# Designing a minibinder for a STAS/SEC14 domain protein

The target is a STAS/SEC14 domain-containing protein from Archangiaceae.

Target sequence: MPAMPFCTFDDSLWPLLRLRVVGEASKPQFEEYLKVSGSYFHRGEPHVVISDLLHVGMISAELRRRQAEWTALHEGIIRRTLLGNAFVLNKAPFFRLGLNILLHLNPPSWPYVVVSDMEPALAWAVVRLEDAGLREPAERIRRHFGLRLVSRSG

Starting binder: MEEKYLDEEEFKEFLKAGREVIREYLKKAGGKDEVSDEEVDKFIEENEENLKYSYVQVAFLPPLR

The two are predicted to dock like this:
């Protein structure tokens, strides 16, 4: 079987960035993921991220430490540009409990939400953009996903 | 769990930090106002492997403050 990509990025609806993490990463795959992530932050533009983690595998302690070092190095640009991160995570209780413990241990300095499906993640992301004054992009994203963001009649 | 995924010292800190989060989880799950330290300890002991798996999948996402 050809190797599946560890992480894919979809910027077609920028300033919405959607990434999807699948399985485990080799060290080169992880470094590429960090490089691409950095390129988006270095645009220097306000944006919102949806992180689809429904199929993430186990990440080695070495790569987790690498991520922590990378995040610390880029903290400034992340804080200046990231309007929020929605994590789409398996609804199994242990995944959510584990994340809640990590967020308690090391709370993010930027807005976040944990949801179990893309529709609520998209809805949350649109609100983040609206609150930041990016109403035209928010409307474009809402139209693109129309039925999924719930047309409320009545 | 293979050694490359789990750092025992990191996991100990995860569990130490997680005791109050686990207590609140158990309160909600049981519909209770109080959960004892013994109940938290029992939950951790009974679910240690599940907690390890959740850790190695989510700890990749270090939130910053």
């Amino acid at each position: 079987m050809p190797a599946m990509p560890f992480c894919t990025f979809d910027d077609s609806l920028w300033p919405l960035l959607r990434l999807r993490v699948v399985g485990e990463a080799s060290k080169p795959q992880f470094e590429e993921y960090l490089k691409v992530s950095g390129s988006y932050f270095h645009r220097g533009e306000p944006h919102v991220v949806i992180s689809d983690l429904l199929h993430v595998g186990m990440i080695s302690a070495e790569l987790r430490r690498r991520q922590a070092e990378w995040t610390a190095l880029h903290e400034g640009i992340i804080r200046r540009t990231l309007l929020g991160n929605a994590f789409v995570l398996n609804k199994a209780p242990f995944f959510r409990l584990g994340l809640n413990i990590l967020l308690h241990l090391n709370p993010p300095s930027w807005p976040y939400v944990v949801v179990s499906d893309m529709e609520p993640a998209l809805a949350w992301a649109v609100v983040r953009l609206e609150d930041a004054g990016l109403r035209e992009p928010a409307e474009r994203i809402r139209r693109h996903f129309g039925l999924r963001l719930v047309s409320r009649s009545g | 769990m293979e050694e490359k995924y789990l750092d025992e010292e990191e996991f100990k800190e995860f569990l130490k930090a997680g005791r109050e989060v686990i207590r609140e989880y158990l309160k909600k799950a049981g519909g209770k106002d109080e959960v004892s330290d013994e109940e938290v300890d029992k939950f951790i002991e009974e679910n240690e492997e599940n907690l390890k798996y959740s850790y190695v999948q989510v700890a990749f996402l270090p939130p910053l403050r």

All structures and changes in binding described here are predicted, not measured.

## Asp7→Glu + Phe14→Leu + Phe43→Lys

Q: The binder's Asp7 pairs with target Arg65, Phe14 contacts target Gly98, Ile101 and Leu102, and Phe43 contacts target Phe94 and Leu97. Are these substitutions tolerated without loss of affinity?

A: No, predicted affinity falls sharply. No reliable pose emerges. Shrinking one hydrophobic side chain and giving another a charge may undermine the interface.

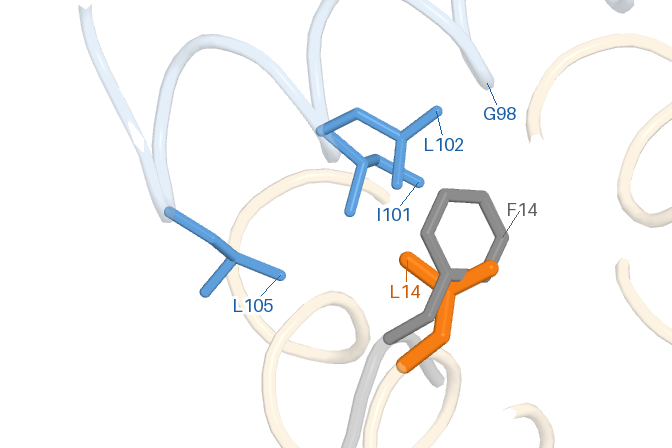
Phe14→Leu beside target Gly98, Ile101, Leu102 and Leu105, with the old side chain gray, the new orange and target residues blue. Each close-up shows one of several predicted models, with close polar atoms joined by dashes; a bond that most other predictions lack is treated as absent in the text.

## Asn50→Trp

Q: Asn50, in the binder's second helix, touches target Phe94. Would tryptophan tighten or loosen the grip?

A: Loosen it, in the model. Trp50 still touches Phe94, but binder Leu51 and Ser54 no longer do, suggesting that the bulky ring displaces them.

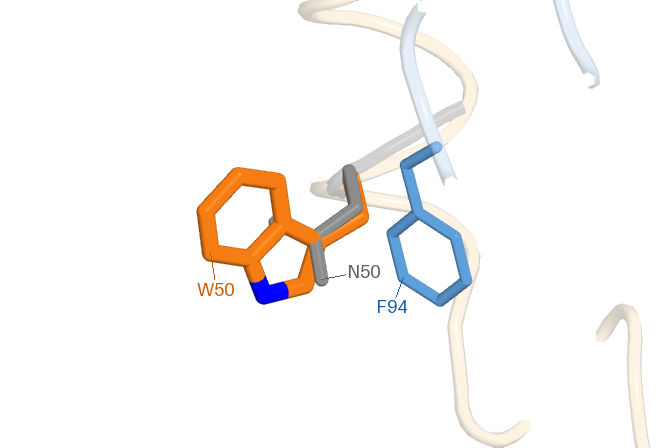
Asn50→Trp beside target Phe94.

## Glu2→Ser + Asn50→Gln + Pro62→Phe

Q: Binder Glu2 has no lasting contact, Asn50 touches target Phe94, and loop residue Pro62 touches target Gln67. Is this variant a gain or a loss for binding, in your view?

A: A predicted gain, and it becomes the baseline. Ser2 stays free and Gln50 keeps Phe94, while Phe62 reaches target Phe87, Leu99, Leu102, Leu103 and Pro108. Filling that hydrophobic pocket is the likeliest explanation, though this round cannot separate the substitutions.

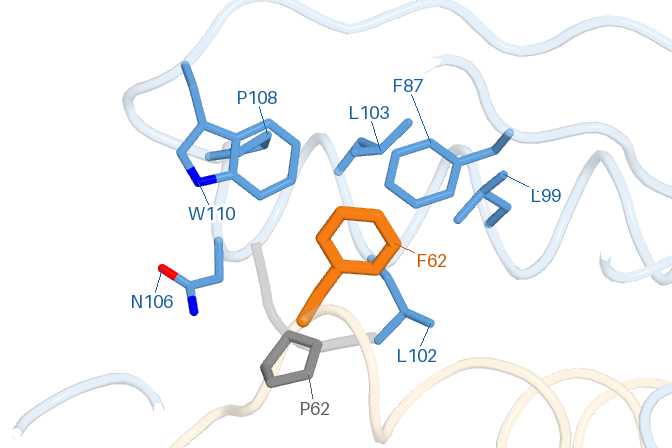
Pro62→Phe among target Phe87, Leu99, Leu102, Leu103 and Pro108.

## Val56→Trp

Q: Binder Val56 rests against target Met58 and forms a backbone hydrogen bond with target Ile59. Would tryptophan help or hurt the interaction?

A: Hurt, by prediction. Both contacts persist, so they leave the loss unexplained.

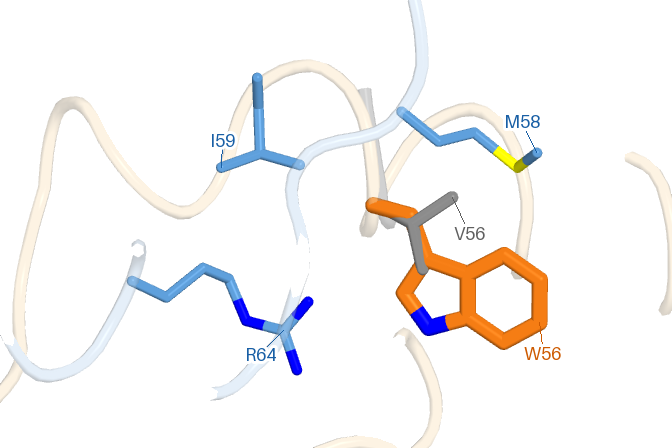
Val56→Trp beside target Met58, Ile59 and Arg64.

## Lys4→Trp + Phe14→Leu

Q: Binder Lys4 touches target Ser60 and bonds to Ala61, backbone to backbone; Phe14 covers target Gly98, Ile101 and Leu102. Does the variant hold on as well as before?

A: No, its computed hold is far weaker. Trp4 keeps the old contacts, but Leu14 trades Gly98 for Leu105, and binder Glu10 loses its salt bridge to target Arg64. Leucine may be too short to cover the hollow a glycine leaves.

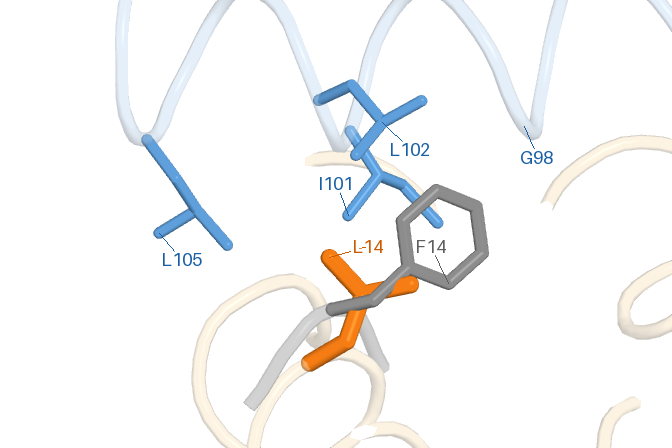
Phe14→Leu beside target Gly98, Ile101, Leu102 and Leu105.

## Glu10→Lys + Leu51→Trp

Q: Binder Glu10 pairs with target Arg64, and Leu51 touches target Phe94. Is affinity preserved?

A: No, it is expected to drop. Trp51 adds target Leu97 and Ile101, but Lys10 finds no steady partner. Reversing the charge near an arginine may outweigh the extra packing.

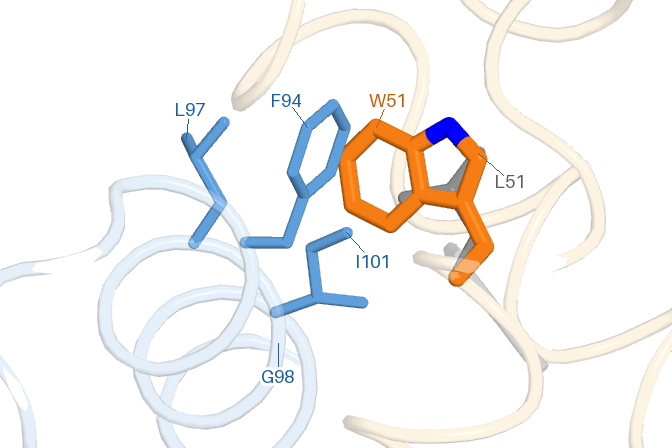
Leu51→Trp beside target Phe94, Leu97, Gly98 and Ile101.

## Glu10→Asp + Phe14→Leu

Q: Binder Glu10 bridges to target Arg64, and Phe14 lies on target Gly98, Ile101 and Leu102. Would shortening both tighten or loosen the grip?

A: The model says loosen. Asp10 keeps the charge but loses the bridge, and Leu14 touches only Ile101 and Leu105. Both may lack reach.

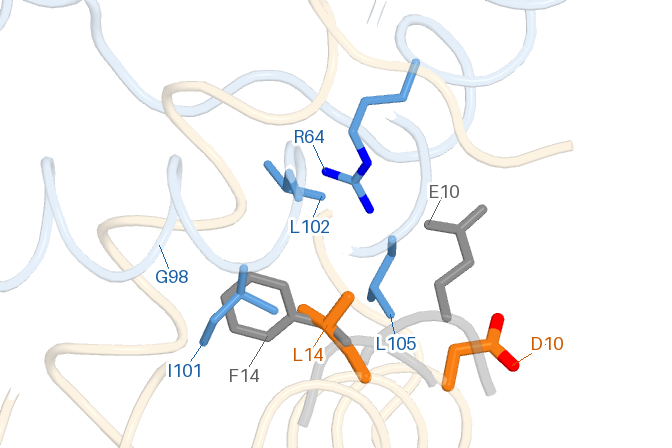
Glu10→Asp + Phe14→Leu near target Arg64, Gly98, Ile101 and Leu102.

## Ala17→Ser + Phe62→Pro

Q: Binder Ala17 touches target Leu105, and Phe62 fills the pocket by target Phe87. Would you call this variant a gain or a loss?

A: Seemingly a loss, as computed. Ser17 keeps Leu105, but Pro62 makes no lasting contact. Vacating the pocket probably costs binding.

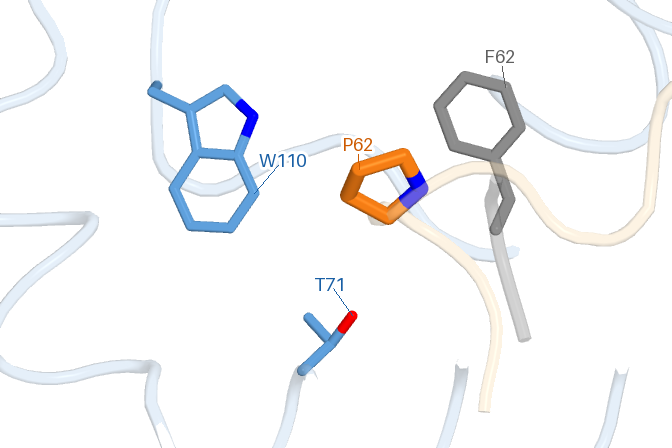
Phe62→Pro near target Thr71 and Trp110, with the old binder laid onto the new pose.

## Gln57→Met + Phe62→Pro

Q: Binder Gln57 hydrogen-bonds to the backbone of target Val56 and touches Met58 and Phe95; Phe62 occupies the pocket. Would these substitutions help or hurt?

A: They are predicted to hurt. Met57 packs nearby but cannot replace the hydrogen bond, and Pro62 only grazes target Gln67, Asn85 and Phe87. The missing ring is again a suspect.

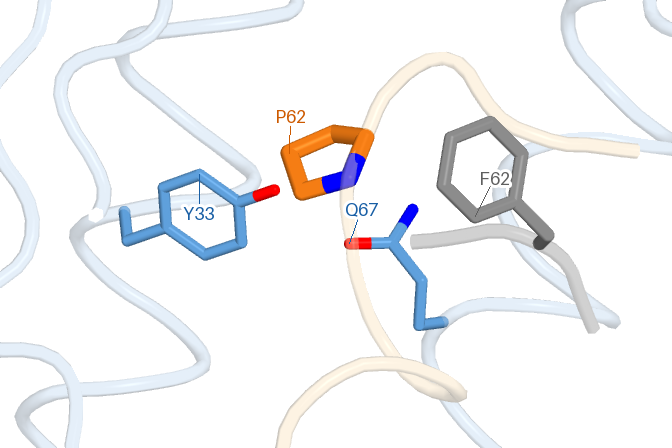
Phe62→Pro near target Tyr33 and Gln67, with the old binder laid onto the new pose.

## Leu64→Pro

Q: Leu64, in the binder's tail, touches target Leu105. Does the variant still hold on as well?

A: Yes, and even better in the model, making it the new baseline. Pro64 touches target Asn106, whose hydrogen bond passes from the backbone of binder Pro63 to that of Phe62. The tail may settle more favorably.

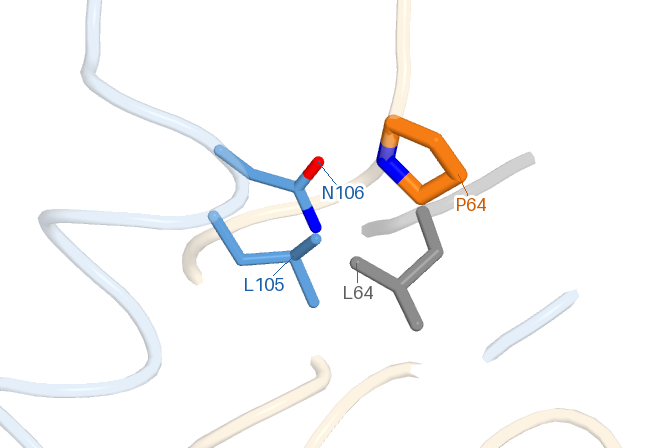
Leu64→Pro beside target Leu105 and Asn106.

## Ser54→Ala + Ala59→Thr

Q: Binder Ser54 brushes target Phe94, Phe95 and Gly98, while Ala59 touches target Leu102. Is this pair tolerated?

A: Yes, predicted affinity even improves, and both are carried forward. Ala54 settles against Phe94, and Thr59 hydrogen-bonds to target Arg64. Binder Glu10 switches to target Arg65, and Lys4 pairs with target Glu24. A helix-favoring methyl group and a well-placed hydroxyl could each contribute.

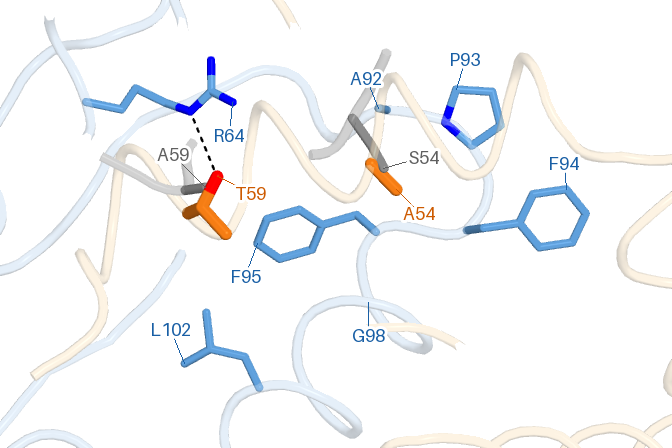
Ser54→Ala + Ala59→Thr near target Arg64, Phe94 and Leu102.

## Val56→Ala + Phe62→Leu

Q: Binder Val56 touches target Met58 and Arg64; Phe62 meets target Phe87, Leu99, Leu102, Pro108 and Tyr112. Would smaller side chains tighten or loosen the grip?

A: Loosen it greatly, by prediction. Ala56 keeps Met58 and regains the backbone bond to target Ile59, but drops Arg64. Leu62 reaches only Leu103 and Pro108, so being hydrophobic may not suffice in this pocket.

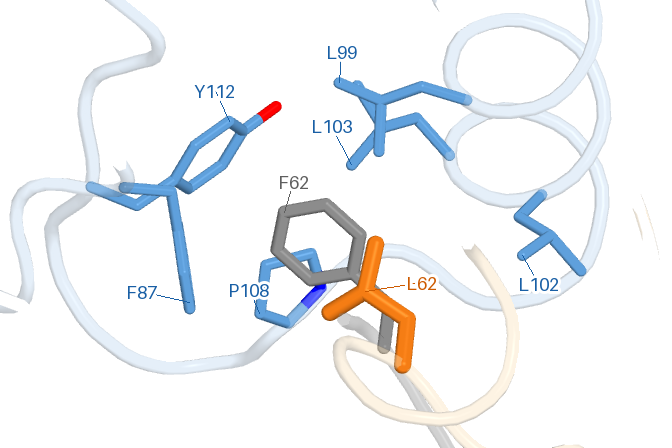
Phe62→Leu among target Phe87, Leu99, Leu102, Leu103, Pro108 and Tyr112.

## Phe14→Tyr + Pro64→Glu

Q: Binder Phe14 covers target Gly98, Ile101 and Leu102, and Pro64 now skims target Ala68 and Asn106. What is your verdict, gain or loss?

A: Seemingly a wash in the model, so the baseline stands. Tyr14 keeps the packing and hydrogen-bonds to the Gly98 backbone. Glu64 touches target Thr71 and Trp110 and bonds to Ser109. The new bonds may merely repay the cost of shedding water.

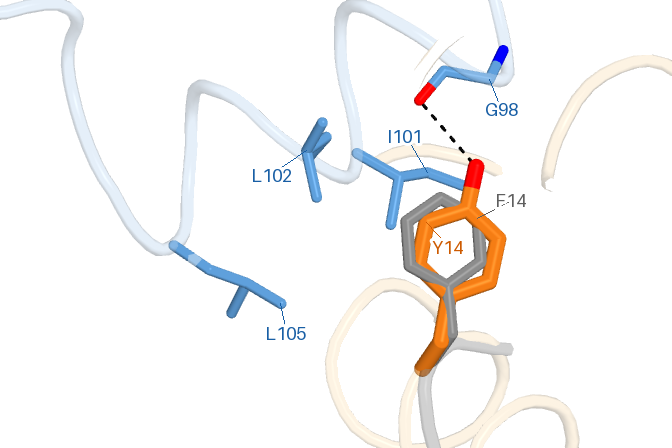
Phe14→Tyr beside target Gly98, Ile101, Leu102 and Leu105.

## Lys4→Arg + Phe60→Ser + Pro64→Phe

Q: Binder Lys4 pairs with target Glu24, Phe60 contacts target Phe30, Leu53, Ile59 and Gln67, and Pro64 grazes target Ala68 and Asn106. Would these substitutions help or hurt?

A: Neither, really, as computed, and none is kept. Arg4 preserves the salt bridge, Ser60 loses most of the ring's packing, and Phe64 finds target Leu105. Either Phe60 matters less than it appears to, or the others compensate.

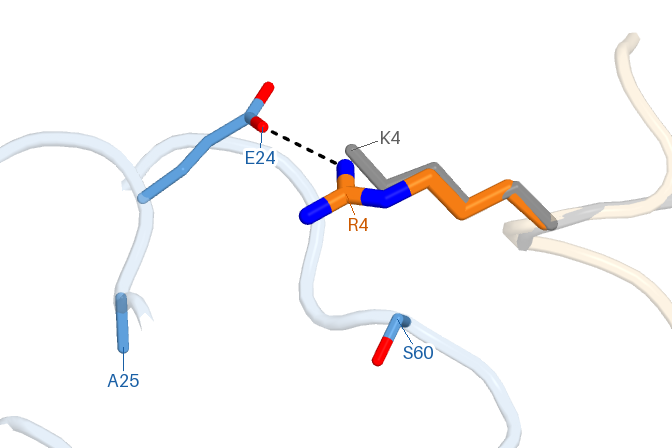
Lys4→Arg near target Glu24, Ala25 and Ser60.

## Phe14→Leu + Val21→Trp

Q: In the binder's first helix, Phe14 meets target Gly98, Ile101 and Leu102, and Val21 meets target Asn100, Ile101 and His104. Does the variant hold on as well as before?

A: No, it is expected to hold far less well. Leu14 retains only Leu102, and Trp21 loses His104. Shrinking one residue while enlarging the other may unseat the helix.

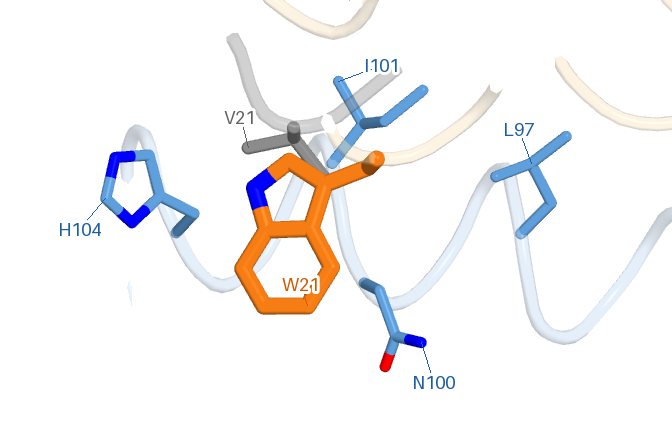
Val21→Trp beside target Leu97, Asn100, Ile101 and His104.

## Tyr25→Phe + Phe60→Met

Q: Binder Tyr25 lies against target Phe94 and Leu97, and Phe60 against target Phe30, Leu53, Ile59 and Gln67. Are both substitutions tolerated?

A: Yes, with predicted affinity about unchanged; the baseline stays. Phe25 keeps both contacts, suggesting the hydroxyl is dispensable. Met60 touches target Val56 and Ile59, another hint that this position is forgiving.

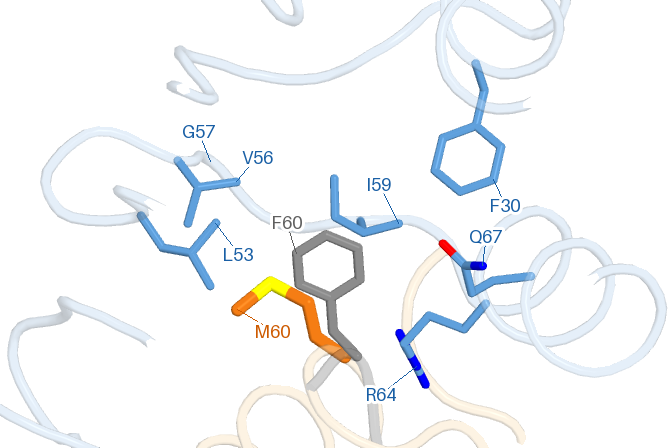
Phe60→Met near target Phe30, Leu53, Val56, Ile59 and Gln67.

## What this target wants

The best design carries Glu2→Ser + Asn50→Gln + Ser54→Ala + Ala59→Thr + Pro62→Phe + Leu64→Pro. It has a confidently modelled interface and is predicted to bind far better than the starting binder.

Final binder: MSEKYLDEEEFKEFLKAGREVIREYLKKAGGKDEVSDEEVDKFIEENEEQLKYAYVQVTFLFPPR

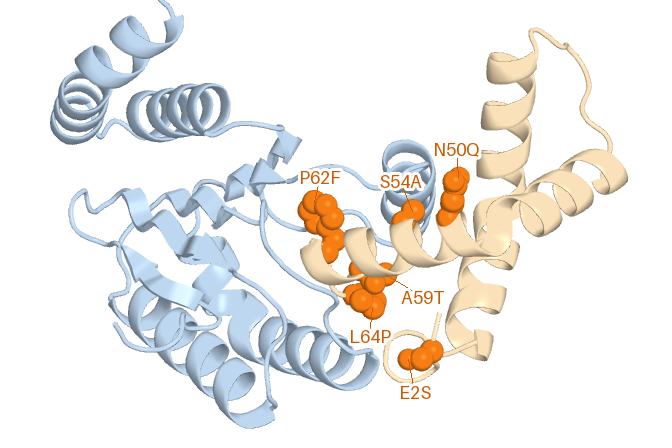
The final complex, with the target pale blue, the binder pale orange and the substituted side chains as orange spheres.

The predictions favor aromatic rings at two binder positions: phenylalanine at 62, in the pocket around target Phe87 and Leu99, and phenylalanine or tyrosine at 14, over target Gly98. Every variant removing either ring fares worse, although each also carries other substitutions.

Around target Phe94 and Leu97, they favor hydrophobic packing from binder positions 25, 43, 51 and 54. Polar support comes from Glu10 and Asp7 facing target Arg65, Thr59 bonding to target Arg64, and a positive side chain at 4 facing target Glu24. Proline is preferred to leucine at 64, and position 60 appears permissive.

The predictions argue against tryptophan at binder positions 50 and 56 and, less directly, against leucine at 14 or 62, proline at 62, and shortening Glu10 or reversing its charge.